# Fitting a minibinder to a stress-response A/B barrel protein

A methionine on one of the target's helices lay at the center of this site, offering a flexible, nonpolar side chain to the binder. To one side were a proline, an asparagine and two small alanines, and to the other a lysine, a leucine and a β-strand. The target was a stress-response A/B barrel domain-containing protein from Papaveroideae, and the binder was an 88-residue minibinder that faced it with a β-sheet.

Target sequence: MENSAPKEFKPETTEVKHVLVVKFKPETTEERIEELIKEFVKLTDVFKSIKNFIWGKDESIANMTGGNTHVFQLTFDTMEDVNAYIAHPAHMGFAKQLLEATDSIILMDYKPVTVTIPHA

Starting binder sequence: GIDLDDIRITPLEPPLEFRDGNGEEREILFATVEYRDEDGDWTEPVEGLARVLPDGDVVIYFLDDDGEVVIRRMTREELRRKIEEALR

The two are predicted to dock like this:
Amino acid sequence: MENSAPKEFKPETTEVKHVLVVKFKPETTEERIEELIKEFVKLTDVFKSIKNFIWGKDESIANMTGGNTHVFQLTFDTMEDVNAYIAHPAHMGFAKQLLEATDSIILMDYKPVTVTIPHA
Amino acid sequence: GIDLDDIRITPLEPPLEFRDGNGEEREILFATVEYRDEDGDWTEPVEGLARVLPDGDVVIYFLDDDGEVVIRRMTREELRRKIEEALR
Repeated sequence: MENSAPKEFKPETTEVKHVLVVKFKPETTEERIEELIKEFVKLTDVFKSIKNFIWGKDESIANMTGGNTHVFQLTFDTMEDVNAYIAHPAHMGFAKQLLEATDSIILMDYKPVTVTIPHA
Repeated sequence: GIDLDDIRITPLEPPLEFRDGNGEEREILFATVEYRDEDGDWTEPVEGLARVLPDGDVVIYFLDDDGEVVIRRMTREELRRKIEEALR
């Protein structure tokens, strides 16, 4: 008889992921996108509440992104920290620049549920 | 908490439009916000951001004097009236 450890869903974490999935306007140049990414990352100097910042370009081949090309994921401790970030003038300044360059944004704030994978 | 009657909203620019994940058009308004403090005095203007929700209501975000986030929901008509009052 073989025993394998069951996968577990851990309890609700204390952190929140603030996620943007972005479709840039056709006229937004690659150079402008690079500038915007740099400015986005610079917010980590202003907001110590941002505990982690990752981003990436879509590499999928299924053509199911709806034209969205970039994902940004920021980590905060709480929704209160997210809301304070949103209400801060430094964020508002960046948000205006990003919105002017984009056709659409999918925004999601979620609390991760960690799945423990016993063989990992 | 800060009542809506104790908030003034002055647009900084025309609303920015974008599409959400459902393809629906949304608006974000950047504005200055003044609010009435406990002494009844209007504060110096601070920056605020207003978002239009799917149901048509508006949520305004700003930081108070203590750096605490203030979030207030209002109807689109209430927002329009506040903007008109601020521009008189």

All structures and binding outcomes here came from computation, and none was measured. Each variant was made from the best design so far, called the parent, and was compared with it.

## The binder's sheet across the site

The first swap was V69→L. The binder's V69, on strand 6, rested against N83 and A84 of the target. Predicted binding deteriorated sharply, and the starting design remained the parent. The variant could not be placed on the target with confidence. Leucine reaches farther than valine, so the likely cause was a lack of room against the helix.

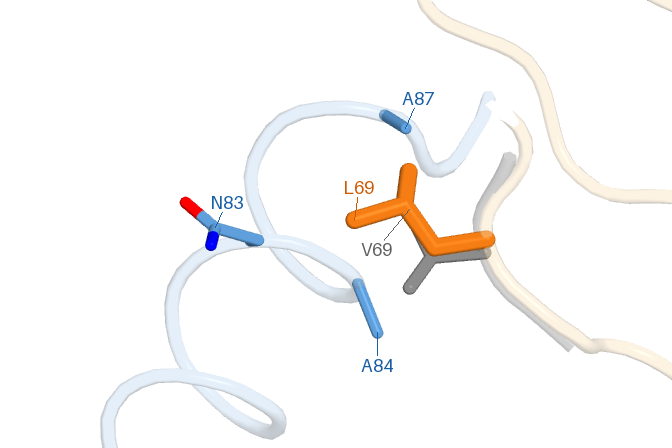
V69→L beside target N83, A84 and A87, with the old side chain in gray, the new one in orange and target residues in blue. The close-ups each come from a single predicted structure, whose polar contacts are dashed; the description keeps to bonds found in a majority of the models.

E47→F replaced a strand 4 glutamate that lay against target P89. Grafting it onto the parent loosened the modelled grip, and the swap was dropped. No reliable binding arrangement emerged. Aromatic rings often stack well on proline, but this one may have been too bulky for the position.

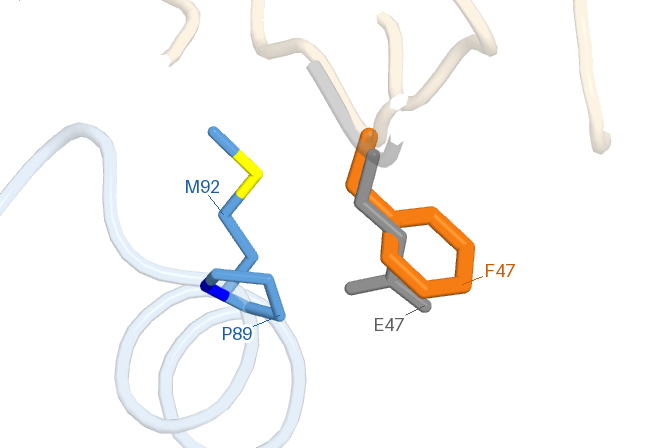
E47→F shown with target P89 and M92.

L49→M changed the strand 4 leucine that touched the target's central methionine, M92. With this swap, the complex was expected to be about as stable as before, so the parent stayed. The binder's M49 still met M92, suggesting that a nonpolar chain of similar size could do the same job.

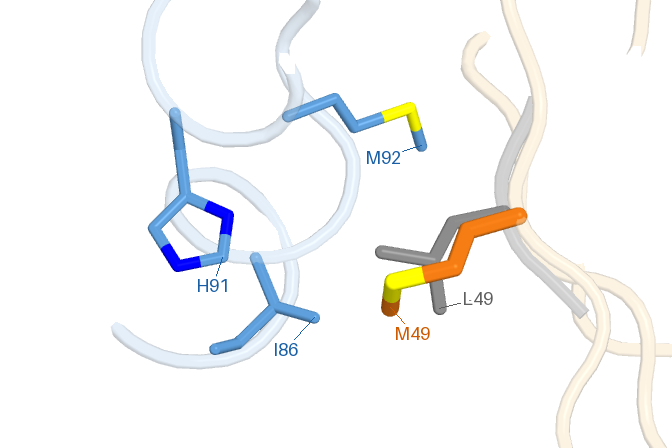
L49→M near target I86, H91 and M92.

On binder strand 2, F18→M exchanged a ring that contacted target L99 for a flexible chain. Predicted binding remained comparable, and the swap was not kept. M18 reached target S104 and I105 as well as L99, so a longer list of neighbors did not in itself make a better design.

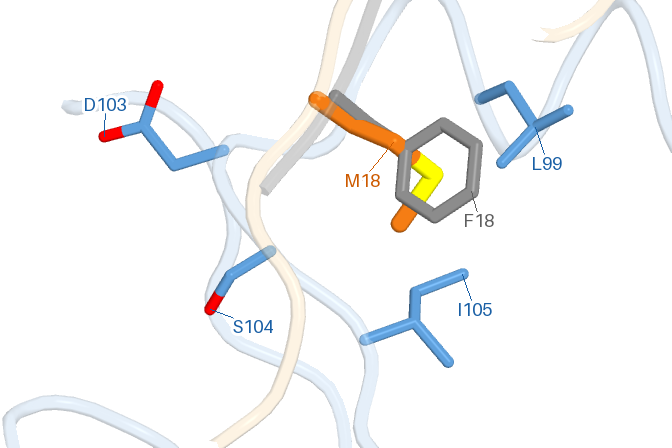
F18→M with target L99, D103, S104 and I105.

Y61→R put a positive charge in place of the strand 5 tyrosine that covered target I86 and A87. It greatly loosened the computed grip and was discarded. The model gave no dependable placement for this binder. Isoleucine and alanine offer no charge to pair with, so they probably suited an aromatic ring better than an arginine.

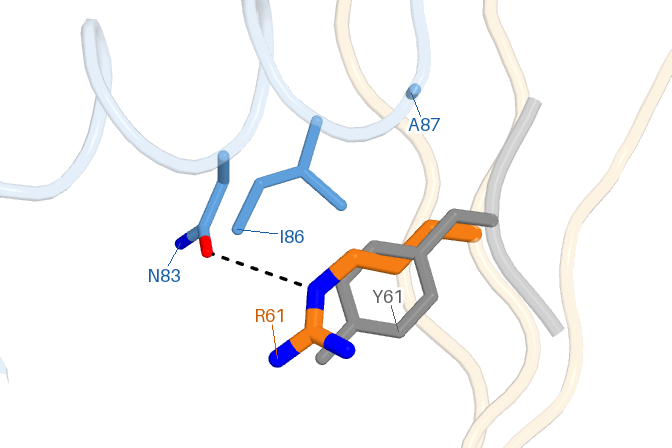
Y61→R beside target N83, I86 and A87.

L49→Y/V69→R enlarged two binder residues, the leucine on target M92 and the valine on target N83 and A84. The complex was predicted to be far less stable, and neither swap was kept. Its geometry was too uncertain to assign contacts. Crowding at position 69 would fit the earlier leucine result, although the tyrosine could also have contributed.

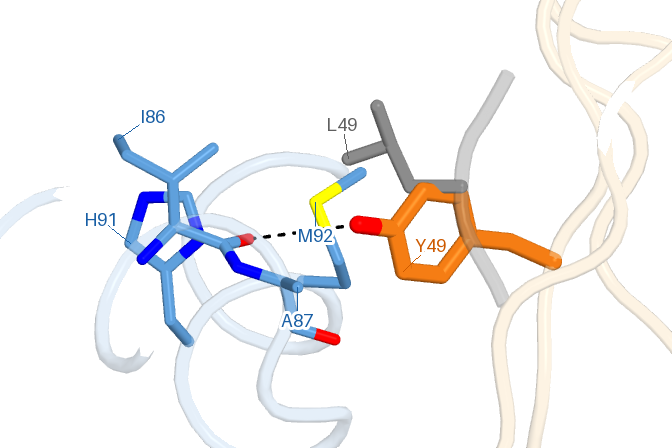
L49→Y with target I86, A87, H91 and M92.

## The contact with target L99

I28→V removed one carbon from a strand 3 residue that leaned on target L99. Predicted binding improved greatly, and this variant became the parent. The binder's V28 still touched L99, so the contacts alone did not explain the gain. Perhaps the shorter side chain let the surfaces settle together while keeping the β-branching that suits a strand.

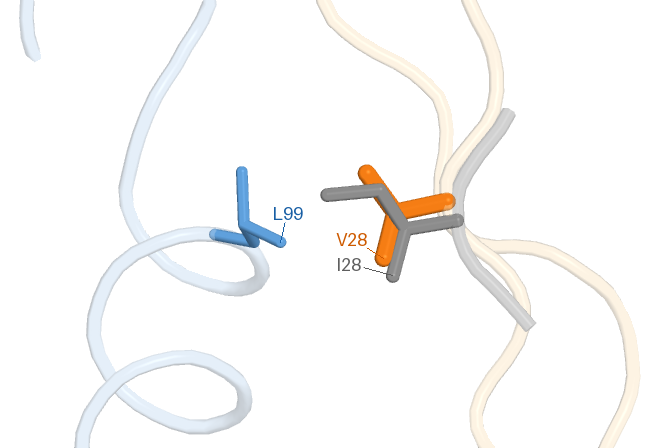
I28→V next to target L99.

## The target helix from N83 to A87

Y61→E/I71→Y altered the binder's tyrosine over target I86 and A87 together with its strand 6 isoleucine against target N83. Adding the pair to the parent loosened its predicted grip severely, and both were rejected. The binder found no convincing position on the target. A charge facing nonpolar residues was again a plausible cause, but the effect of the larger residue at 71 could not be separated from it.

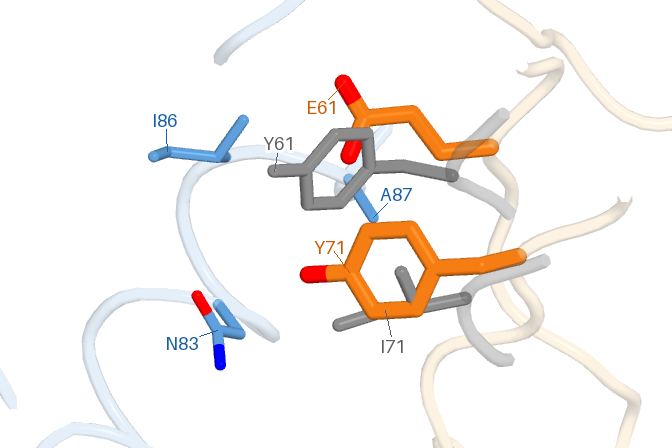
Y61→E/I71→Y near target N83, I86 and A87.

V69→P returned to the strand 6 valine, which in this parent touched target A87 as well as N83 and A84. With proline there, the complex was expected to be more stable, and P69 joined V28 in a new parent. P69 kept N83 and A84 but no longer contacted A87. Its compact ring may have fitted more easily against the helix, or held the backbone in a useful shape.

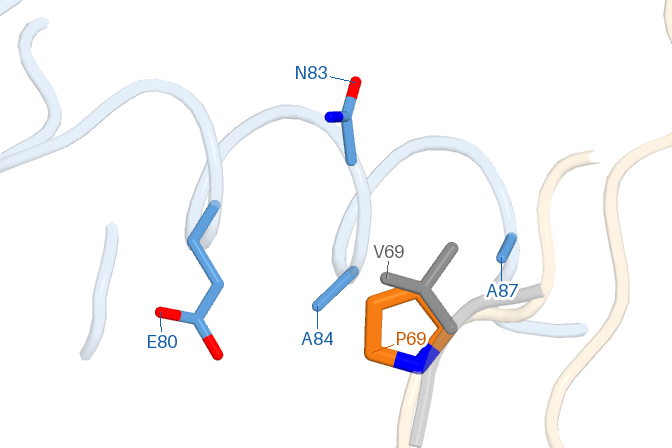
V69→P with target E80, N83, A84 and A87.

Y61→R was then tried in this parent, where the tyrosine still lay over target I86 and A87. Computed binding deteriorated sharply, and Y61 stayed. R61 held on to I86 but lost A87. Farther away, binder L16 lost target L99 and binder F30 lost target A95, which suggested that a poor match at position 61 could shift the whole sheet.

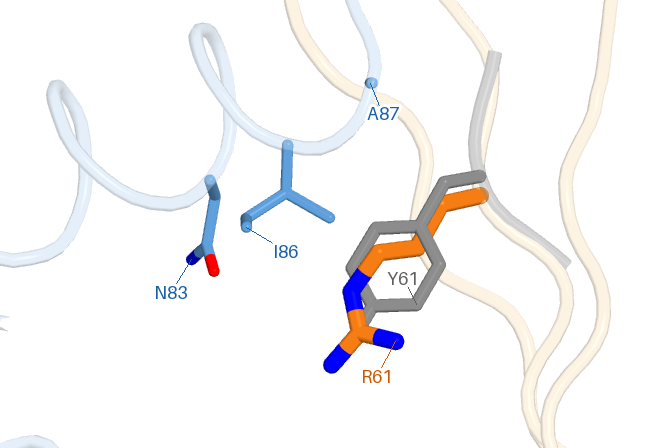
Y61→R shown against target N83, I86 and A87.

## Glancing contacts with target L99, M92 and A87

E17→T/G48→A changed a strand 2 glutamate with no lasting target contact and a strand 4 glycine that only grazed target M92. Grafting them onto the parent improved its modelled grip, and both were carried forward. T17 just brushed target L99, and A48 remained marginal at M92, so the contacts explained little. Threonine favors strands and alanine is less flexible than glycine, so either might have steadied the sheet, but neither was tested alone.

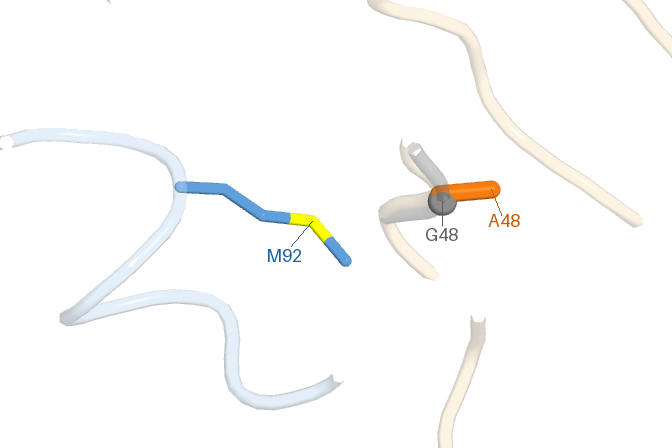
G48→A beside target M92.

F62→I replaced a strand 5 phenylalanine that made only slight contact with target A87. The resulting complex was predicted to be much less stable, and the swap was dropped. I62 grazed A87 as before, and binder R51 even gained a contact with target I86. These contacts did not account for the loss. The ring may instead have supported the binder's own fold.

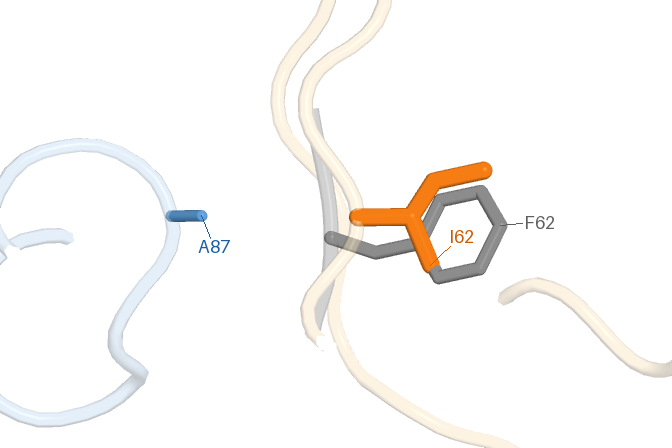
F62→I next to target A87.

## Around target P89

E47→D/I71→V shortened the binder's glutamate on target P89 and its isoleucine on target N83. Predicted binding remained comparable, and the parent was retained. D47 and V71 kept those same partners, while binder R51 picked up target I86. Both contacts apparently survived the loss of a carbon.

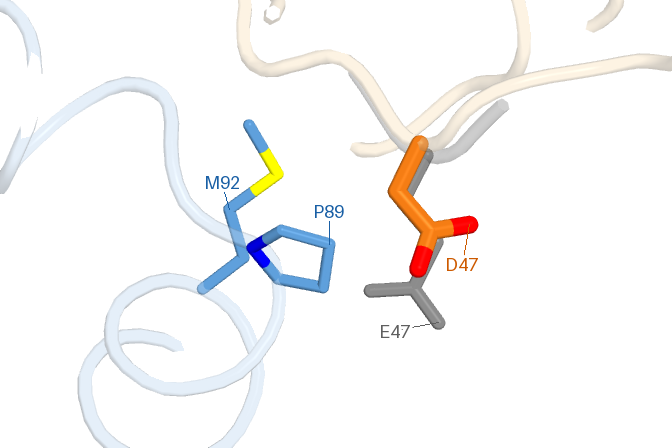
E47→D with target P89 and M92.

E47→P/L49→M changed the two strand 4 residues that met target P89 and M92, respectively. The pair left the computed grip essentially unchanged and was not adopted. P47 lay against P89, and M49 against M92. This suggested that position 47 needed a modestly sized side chain more than a negative charge.

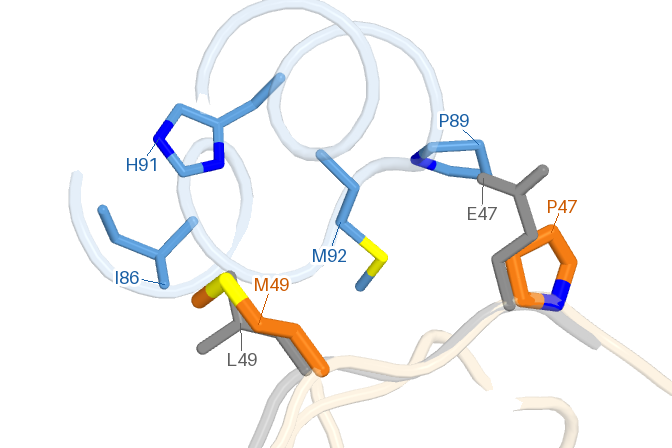
E47→P/L49→M among target I86, P89, H91 and M92.

E47→D/R88→Q combined a shortening of the glutamate on target P89 with a swap of the binder's terminal arginine, which had no regular partner on the target. The complex was expected to be about as stable as before, so the parent stood. D47 kept P89, and Q88 formed no lasting contact. Binder R51 again reached target I86, with no evident benefit.

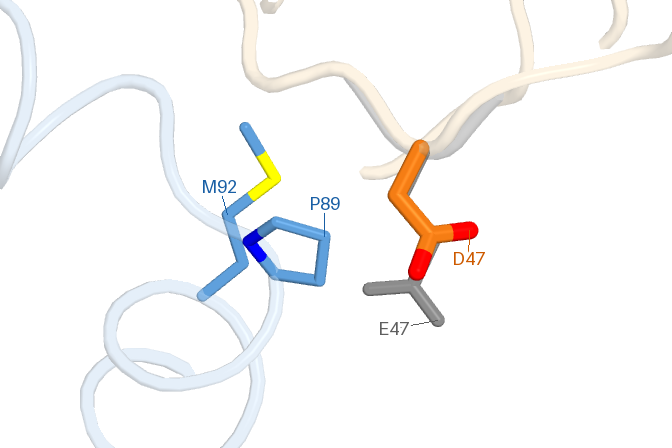
E47→D near target P89 and M92.

## The binder's loops and strands 2 and 6

D65→E lengthened an acidic binder loop residue that did not consistently touch the target. Modelled binding remained comparable, and the swap was left behind. E65 found no steady partner either, and keeping the same charge probably changed little.

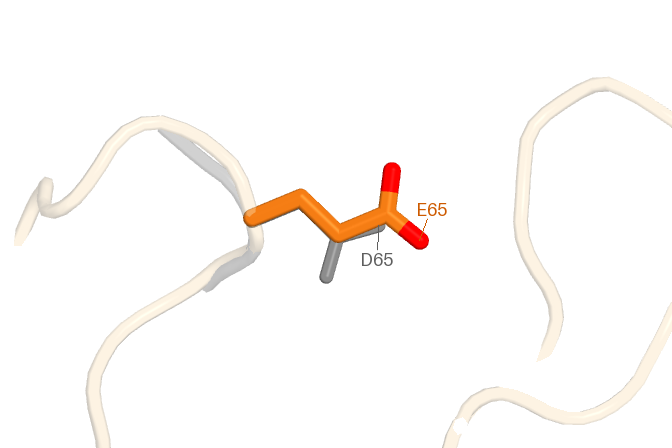
D65→E, with no target residue near enough to be drawn.

D37→N removed the charge from another binder loop residue that lacked a persistent target contact. It left the parent's predicted grip about the same and was not kept. N37 likewise did not engage the target, so this charge seemed to matter little to the interface.

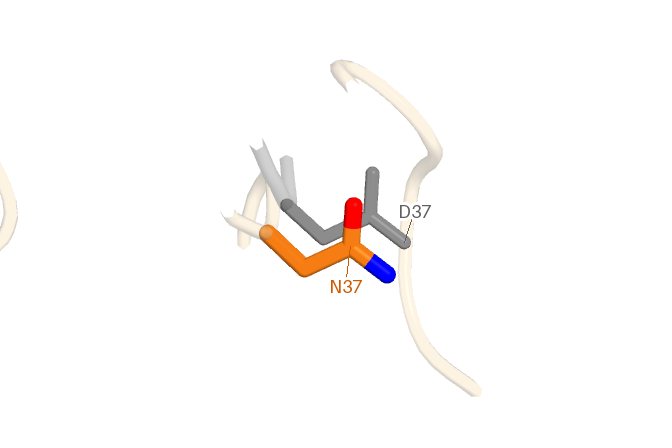
D37→N, with no target residue within drawing range.

T17→P/P69→V replaced the binder threonine that brushed target L99 and restored valine in place of the proline on target N83 and A84. With both swaps, the complex was predicted to be less stable, and the parent was kept. V69 met the same two residues, but P17 had no steady contact, and neighboring F18 lost target I105. Proline lacks a backbone NH and may have distorted strand 2. Undoing the favorable swap at 69 could also have explained the decline.

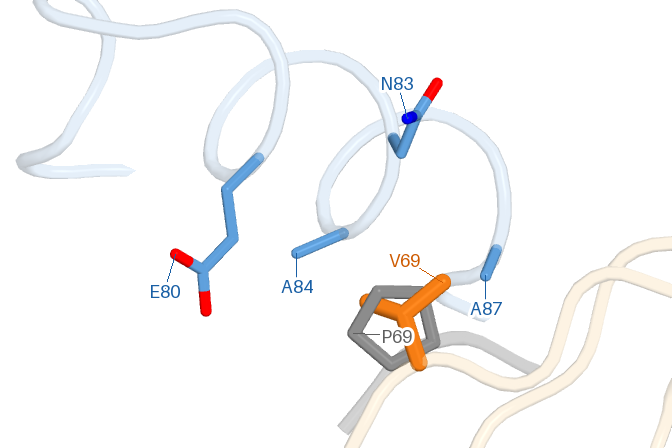
P69→V beside target E80, N83, A84 and A87.

## The whole interface

The best design carried E17→T/I28→V/G48→A/V69→P. Its predicted binding was far better than that of the starting design, and its interface was modelled with confidence.

Final binder sequence: GIDLDDIRITPLEPPLTFRDGNGEEREVLFATVEYRDEDGDWTEPVEALARVLPDGDVVIYFLDDDGEPVIRRMTREELRRKIEEALR

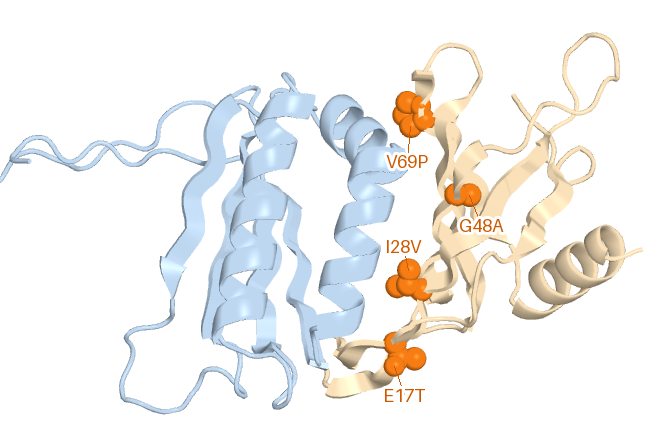
The final complex, with the target in pale blue, the binder in pale orange and the side chains changed from the start as orange spheres.

The predictions favored a largely nonpolar sheet laid across the target's helices. Binder F30 covered target M92, A95, K96 and L99, while binder F18 met L99 and I105, L16 met K96 and E100, and L63 met A87 and H88. Polar links completed the interface: binder E13 formed a salt bridge with target K96, and the backbone of binder R19 hydrogen-bonded to that of target D103 and I105. Of these binder positions only 18 was varied, and it accepted methionine.

Elsewhere on the binder, the predictions favored valine at 28 against target L99, a compact proline at 69 against N83 and A84, and tyrosine at 61 over I86 and A87. Leucine or methionine suited position 49 against target M92, and glutamate, aspartate or proline served at 47 against P89. They also favored keeping F62 and pairing T17 with A48, although these hardly touched the target. The changes to avoid were a longer side chain at 69, a bulky aromatic ring at 47, isoleucine at 62 and a charge in place of the tyrosine at 61.